Biochemist: The target is a fimbrial protein from Enterobacteriaceae, with this sequence: SPCVVNGGDESLAINLGTGIQANTLETSGSTTPWVEKTLTLTDCPASTTSFSVAFAGTDDTDTDFYKNTGTATNLKLELTDDKSEHAYKNGAALKDIAIPSDTHAYDLKLRSRAVATGLVMPGTIEGQVQATFTYQ

The binder is an antibody Fv, which starts as: VH: QLQLQESGPGLVKPSETLTLTCTVSGGSISVDGILWVWIRQPPGKGLEWIGHITYSGLSSYNPSLKSRVTVSVDTSKNQFSLKLNSVAATDTALYYCARKDVSDDGPWEMIWGQGTLVTVSS VL: QSALTQPASVSGSPGQSITISCTGTSSFVGGLEQVSWYQQHPGKAPELMIYKDSNRPSGVSDRFSGSKSGNTASLTISGLQAEDEADYYCSSYGLGGTKVFGGGTKLTVL

A model of the two together, with the target as the first chain:
Amino acid sequence: SPCVVNGGDESLAINLGTGIQANTLETSGSTTPWVEKTLTLTDCPASTTSFSVAFAGTDDTDTDFYKNTGTATNLKLELTDDKSEHAYKNGAALKDIAIPSDTHAYDLKLRSRAVATGLVMPGTIEGQVQATFTYQ
Amino acid sequence: QLQLQESGPGLVKPSETLTLTCTVSGGSISVDGILWVWIRQPPGKGLEWIGHITYSGLSSYNPSLKSRVTVSVDTSKNQFSLKLNSVAATDTALYYCARKDVSDDGPWEMIWGQGTLVTVSS
Amino acid sequence: QSALTQPASVSGSPGQSITISCTGTSSFVGGLEQVSWYQQHPGKAPELMIYKDSNRPSGVSDRFSGSKSGNTASLTISGLQAEDEADYYCSSYGLGGTKVFGGGTKLTVL
């Protein structure tokens, strides 16, 4: 049985870089500041002991990253855990993550940023990543 | 207690595929908050991170090797593996597997295998 | 070339303090993240001395301290002893969950 995710959606669009404007970045590999995001699982039924999550979105030409669909040019989008230890790239999945039995809740903490692939022209940063949850 | 042991060929010909396996004993590979890591060190040179993987299959690779490298996990055998395609003399190195604890609340520990020397020579 | 620059060698006398630097090159992007330091004696696997910029694992002497400022991390060893003579490597996470090692520094205790 499913948990409540961010107020009631089992599949969640993660908006990469929303609220961040790209400024001119002079060199390939420069980055925007991190934007932190949390996917909150609540009200997990007592019979639900773990979850899995899969990430899907539109790849950049570098498939470890997502494509910027906003107006800024020469950017690729990075989505990781809150410590940058795992890339949640297209096709990545976390499997069988235990849900604490005392709280029946879980915070999945993420971070995103844009990475320059050349001279960045100012514009918007946009991207959507679908997070699809399944439960055990 | 928990130990890691690399296994595989010591000699590989150029253009062939190198496959190494790391066997985990004294503990389970299926543990949250653990990265299973491959690192190499060419003779007389520094350390180079190759890649790492979680037991659930989430992997990351060194960008300079990513087109040629695959790391995989076999939980039923308590093993993880390195596959490096199209090897050249510059791939000659001492190869280590390692267990890195990256959990938020746990003590950070890093456990290394003994290392296995792989020579690429015709 | 490593994306993290360390001096090739440093030296000090017993009892002195020394500092080994680790600086991101122009090819290293994303800023230093969760810097670790490793000690490697000849013929041995590396050992973790510092993690998350400044934390020591259990069993590591408080003579070893780590710090980070801007694009440079530092390992300081106080009260140098003969057994501190080794190679030292820094590491940082890079883009997309990757990890980068510095080129290494040979410490000689004179």

Where does it sit?

Structural biologist: On a patch of strands and loops around target Glu85. The structures and effects on binding come from a prediction model, so they are presumably fair guesses, but none is measured. Binder residues carry H: or L: for heavy or light chain, numbered sequentially along each; target residues have no prefix.

Initially, H:His52 hydrogen-bonds to the Glu85 backbone, and H:Leu58 rests against His86, Tyr88 and Ala92. Salt bridges join H:Asp104 to Lys83, and H:Lys66 to Asp62 and Asp64.

Biochemist: How does a candidate with L:G30P and L:K99R fare?

Structural biologist: Predicted binding is improved, and both edits enter the baseline, our best design so far. Neither old residue has a steady target contact. Now L:Pro30 packs against Thr31, and nearby L:Glu33 gains a salt bridge to Arg111, while L:Arg99 finds no lasting partner. Proline may stiffen CDR-L1 helpfully, but the edits share the credit.

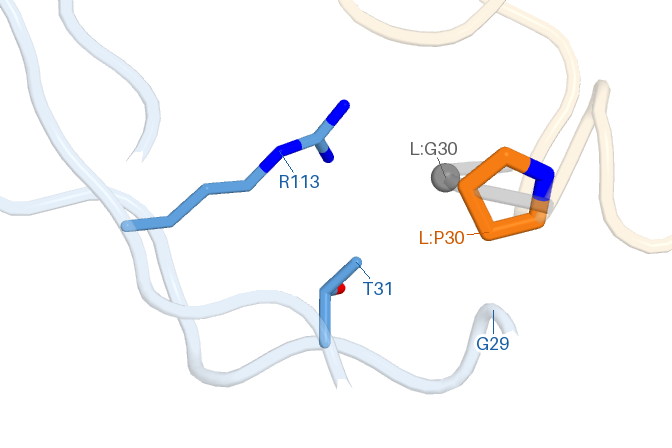
L:G30P beside Gly29, Thr31 and Arg113, with the old residue gray, the new orange and the target's residues blue. Throughout, dashed lines are the polar contacts of just the one model drawn; the description keeps to bonds found in a majority of the models.

Biochemist: What about L:E33Q with L:L95E?

Structural biologist: Predicted affinity falls sharply, and the binder cannot be placed reliably. Glutamine lacks the charge that pairs with Arg111, while glutamate puts a charge where L:Leu95 meets hydrophobic Val115. Either could be responsible.

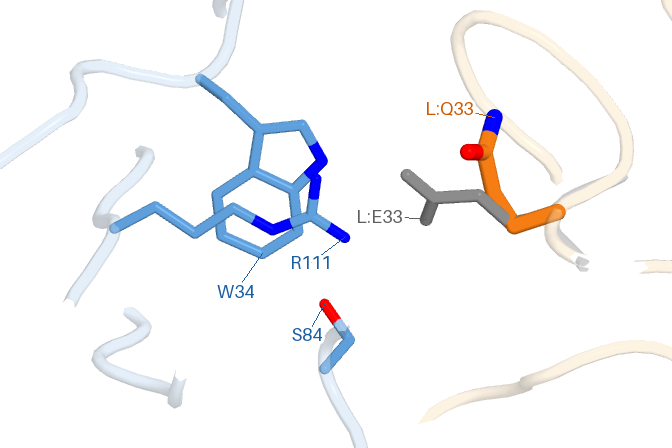
L:E33Q laid onto the baseline pose, with Trp34, Ser84 and Arg111.

Biochemist: And H:S60R alone?

Structural biologist: It comes out far behind in the prediction. The serine just grazes Glu85 and Ala87, and with arginine no convincing complex emerges. Despite the acidic neighbours, there is probably too little room.

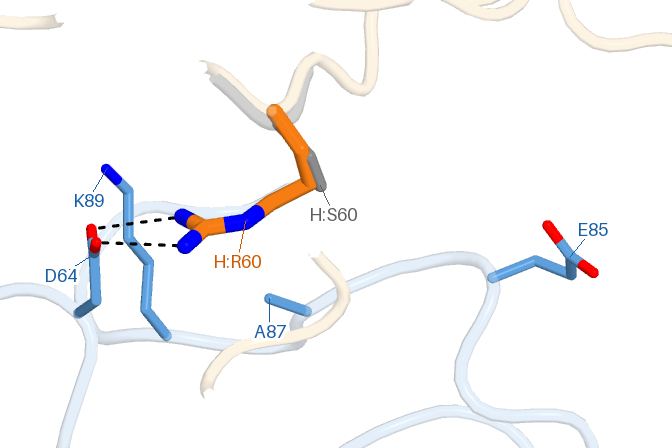
H:S60R with Asp64, Glu85, Ala87 and Lys89.

Biochemist: What do H:S56A and L:Y93F do together?

Structural biologist: They reduce predicted binding. H:Ala56 only brushes Lys95, where serine packs against it. L:Phe93 lies against Lys83, Ser84 and Glu85 but loses tyrosine's hydrogen bond to Glu85. Either missing hydroxyl may matter, and new packing of H:Leu35 on Glu85 does not compensate.

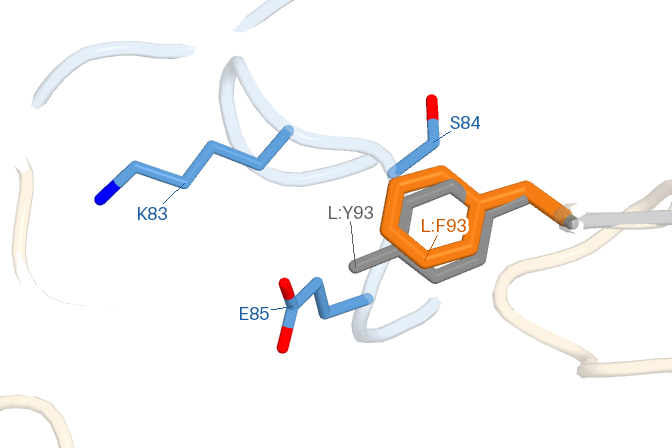
L:Y93F with Lys83, Ser84 and Glu85.

Biochemist: How about L:V29G with L:Y93P?

Structural biologist: This candidate comes out ahead in the prediction and becomes the baseline. L:Gly29 grazes Thr31, where valine has no steady contact, though L:Pro30 loses its packing there. L:Pro93 gives up tyrosine's contacts with Glu85, but L:Arg99 now forms a salt bridge to that glutamate and H:Leu35 packs against it. Removing the ring, which phenylalanine retains, may let the arginine in, although neither edit is isolated.

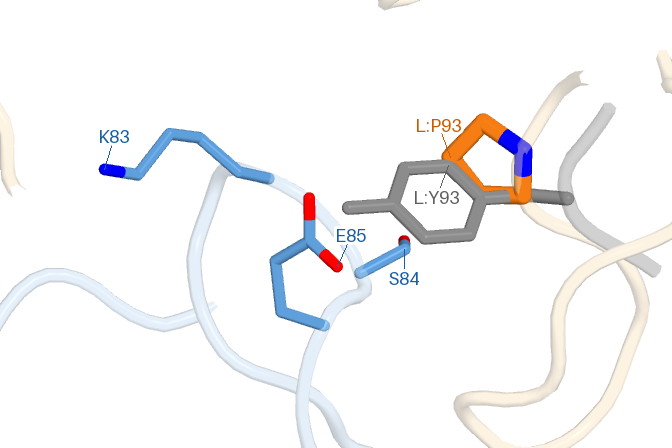
L:Y93P with Lys83, Ser84 and Glu85.

Biochemist: What happens with H:T54R and L:S27W?

Structural biologist: The pair is far inferior by the score, with no dependable pose. In the baseline, H:Thr54 lightly touches His86, and L:Ser27 skims the loop from Gly29 to Thr31. Either replacement may be too bulky.

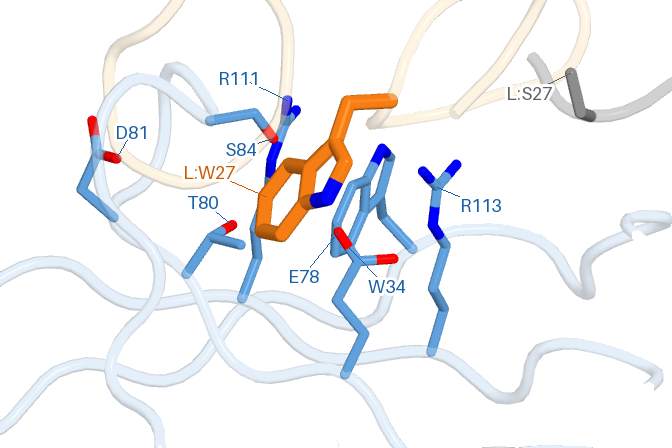
L:S27W laid onto the baseline pose, with target residues including Trp34, Glu78, Arg111 and Arg113.

Biochemist: And H:H52L with L:E33D?

Structural biologist: Predicted binding is greatly reduced, and the binder's placement becomes uncertain. Leucine cannot reproduce histidine's hydrogen bond to the Glu85 backbone. Aspartate keeps the negative charge but may be too short to reach Arg111.

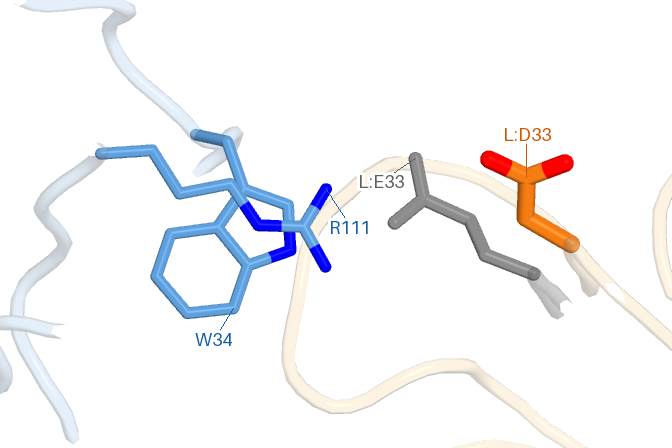
L:E33D laid onto the baseline pose, with Trp34 and Arg111.

Biochemist: What of H:Y55F with L:S27K?

Structural biologist: Predicted binding is essentially unchanged, so the baseline stays. Either ring at H:55 just brushes Lys95, and L:Lys27 loses serine's faint contacts. Neither original hydroxyl appears important.

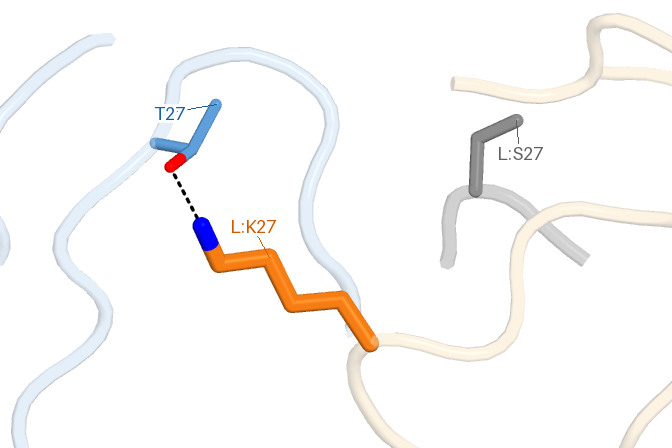
L:S27K with Thr27, the old binder laid onto the new pose.

Biochemist: How does H:S59H do?

Structural biologist: Predicted affinity rises, and the edit joins the baseline. Serine and histidine both make only glancing contact with Lys89, so the contacts do not explain the gain.

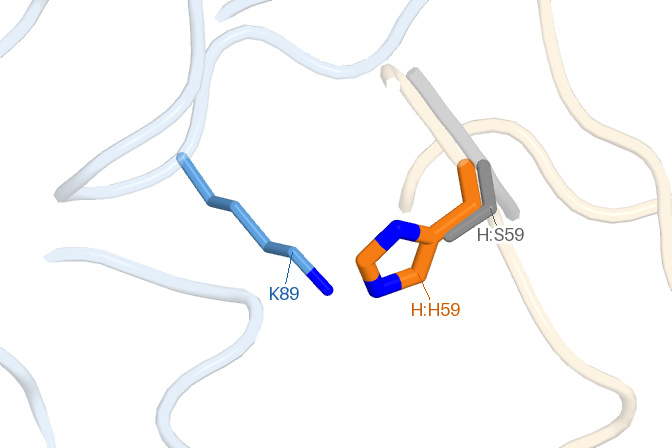
H:S59H with Lys89.

Biochemist: Suppose we combine L:G29Y and L:G96S?

Structural biologist: They come out about level in the prediction, and neither is kept. L:Tyr29 replaces glycine's light touches with packing on Thr32 and Pro33 and a hydrogen bond from its backbone to Arg113. L:Ser96 retains glycine's backbone bond to Glu78, adds a hydrogen bond to the Asp64 backbone and meets Phe65. Extra contacts need not help, perhaps because they cost displaced water or backbone strain.

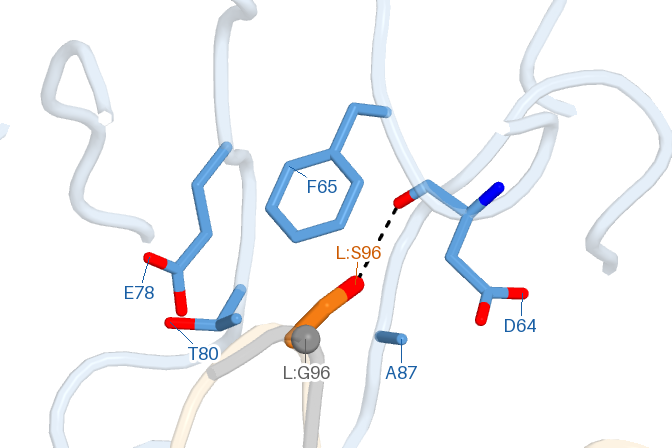
L:G96S with Asp64, Phe65, Glu78, Thr80 and Ala87.

Biochemist: And L:G96D by itself?

Structural biologist: It is inferior by the score. The backbone bond to Glu78 survives, and aspartate adds packing against Asp64, Phe65 and Ala87. However, its negative charge sits close to that of Asp64, a likely repulsion that glycine and serine avoid.

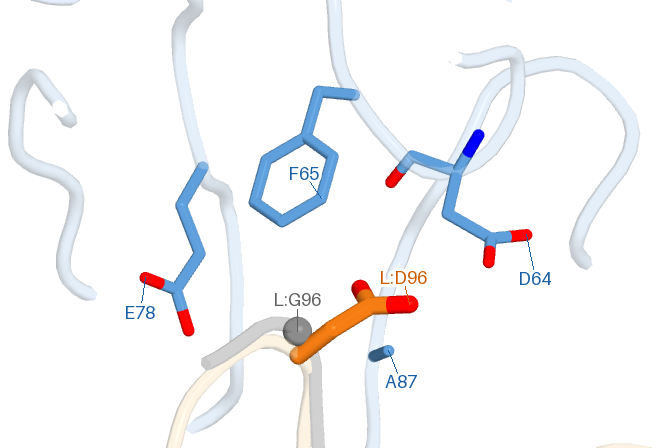
L:G96D with Asp64, Phe65, Glu78 and Ala87.

Biochemist: What does H:L35N change?

Structural biologist: Predicted affinity holds about steady, so leucine stays. In this baseline it only skims Glu85 and His86. Asparagine hydrogen-bonds to both, and it and H:Thr54 pack against His86. The new bonds may merely repay the cost of taking an amide out of water.

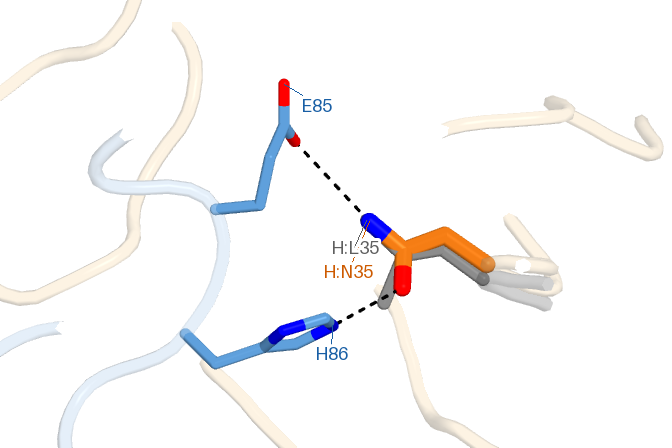
H:L35N with Glu85 and His86.

Biochemist: What about H:S60V?

Structural biologist: It comes out behind in the prediction. Both residues graze Ala87, so the contacts offer no clear cause. Considered alongside arginine, valine suggests that this position prefers something as small as serine.

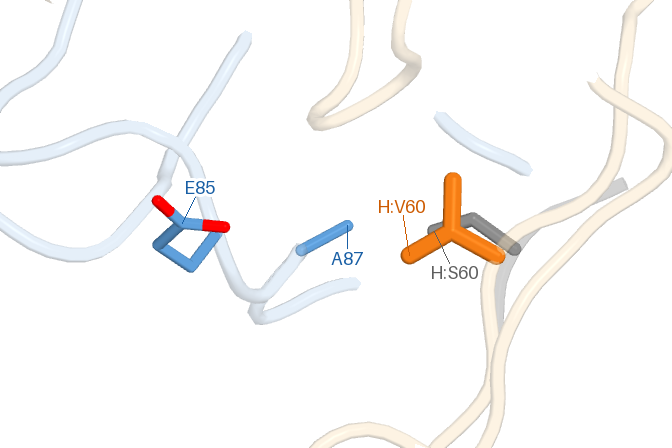
H:S60V with Glu85 and Ala87.

Biochemist: And H:L58S?

Structural biologist: Predicted affinity falls. Leucine covers His86, Tyr88, Ala92 and Leu94, whereas serine scarcely reaches Ala92 and Ala93. Uncovering that largely hydrophobic patch is the likely cost. Elsewhere, L:Pro93 gains packing on Ser84, but H:Asp104 ends up near the like-charged Asp82.

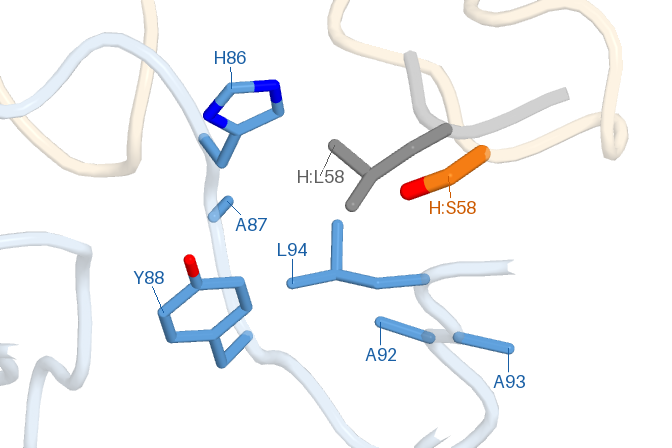
H:L58S with His86, Ala87, Tyr88, Ala92, Ala93 and Leu94.

Biochemist: How do H:D32R and L:P93Y fare?

Structural biologist: Predicted binding is much reduced, with no trustworthy pose. H:Asp32 lies at the fringe of Asp96, Ile97 and Ala98, and L:Pro93 has no steady contact in this baseline. Arginine might seem suited to Asp96, but it may not fit, or the returning tyrosine may crowd L:Arg99 away from Glu85.

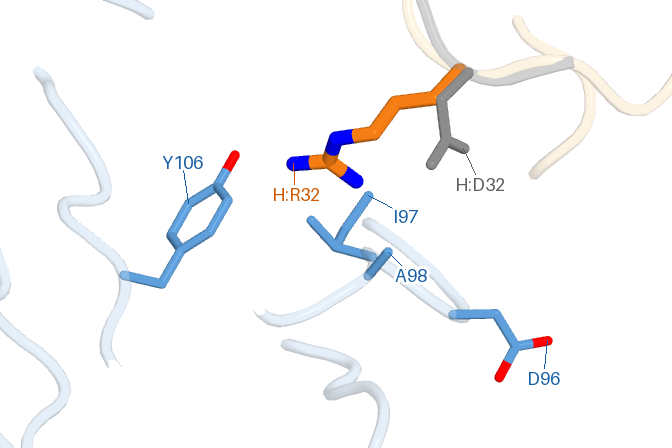
H:D32R laid onto the baseline pose, with Asp96, Ile97, Ala98 and Tyr106.

Biochemist: What about H:L35M with H:H59Q?

Structural biologist: That candidate is far inferior by the score. Methionine packs against Glu85 more fully than leucine, but glutamine loses histidine's light touch on Lys89. H:Ser56 also loses its packing on Lys95, and H:Leu58 on Ala92, suggesting that one or both edits displace CDR-H2.

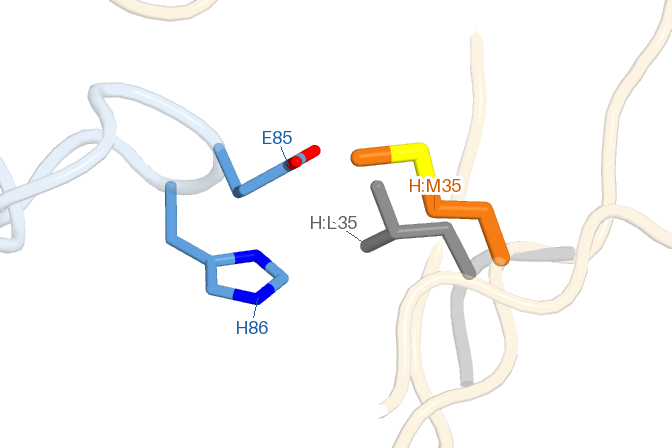
H:L35M with Glu85 and His86.

Biochemist: And L:E33V with L:G94Q?

Structural biologist: Predicted affinity falls steeply, leaving the binding arrangement unclear. Valine can make neither glutamate's salt bridge to Arg111 nor its hydrogen bond to Trp34. Glutamine adds bulk where L:Gly94 brushes Glu78 and Arg113, which could also hurt.

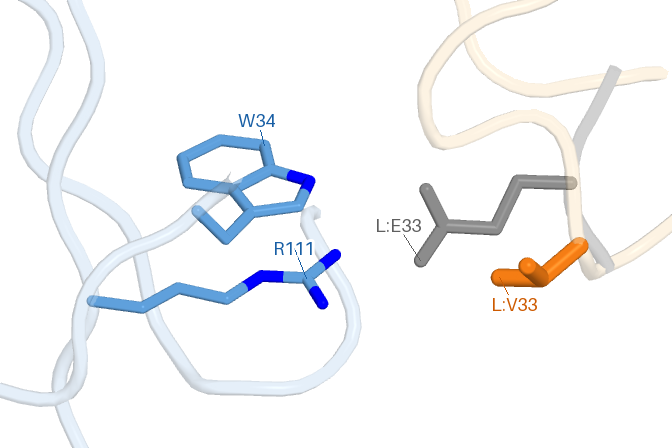
L:E33V with Trp34 and Arg111.

Biochemist: Which candidate ranks highest overall?

Structural biologist: The one carrying H:S59H, L:V29G, L:G30P, L:Y93P and L:K99R. It comes out far ahead of the start in the prediction, with a confidently modelled interface. Its sequence is: VH: QLQLQESGPGLVKPSETLTLTCTVSGGSISVDGILWVWIRQPPGKGLEWIGHITYSGLHSYNPSLKSRVTVSVDTSKNQFSLKLNSVAATDTALYYCARKDVSDDGPWEMIWGQGTLVTVSS VL: QSALTQPASVSGSPGQSITISCTGTSSFGPGLEQVSWYQQHPGKAPELMIYKDSNRPSGVSDRFSGSKSGNTASLTISGLQAEDEADYYCSSPGLGGTRVFGGGTKLTVL

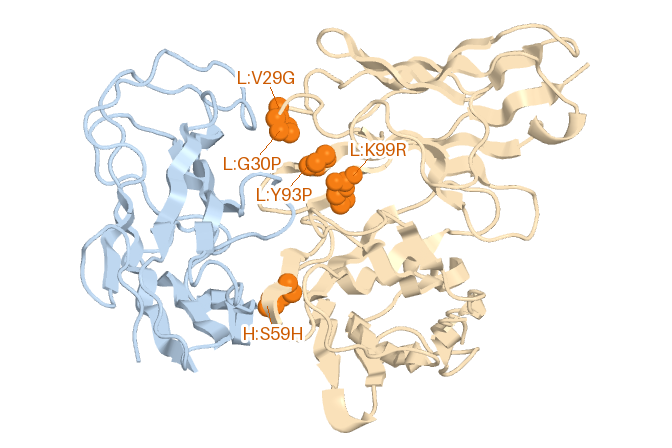
The whole final complex, with the target pale blue, the binder pale orange and side chains that differ from the start as orange spheres.

Biochemist: So what does this target want from a binder?

Structural biologist: The predictions favor surrounding Glu85, with positive charges from L:Arg99 and H:Lys100, packing from H:Val102 and a hydrogen bond from H:His52 to its backbone. Beside that, they favor a hydrophobic side chain like H:Leu58 over the Tyr88 patch, a small serine at H:60 and histidine at H:59. Proline at L:93 is favored in company with L:Gly29, L:Pro30 and L:Arg99.

Further out, the preferred design matches charges: L:Glu33 with Arg111, H:Asp104 with Lys83, and H:Lys66 with Asp62 and Asp64. The latter two positions are never varied, and L:Glu33 only alongside other edits, though every candidate replacing it falls far behind. L:Leu95 on Val115, H:Ser56 on Lys95 and the L:Gly96 backbone on Glu78 extend the interface.

The predictions argue against an acid next to Asp64, bulk at H:60 and a small polar residue at H:58. They also give little reason to add contacts for their own sake, since new hydrogen bonds can leave predicted binding where it is.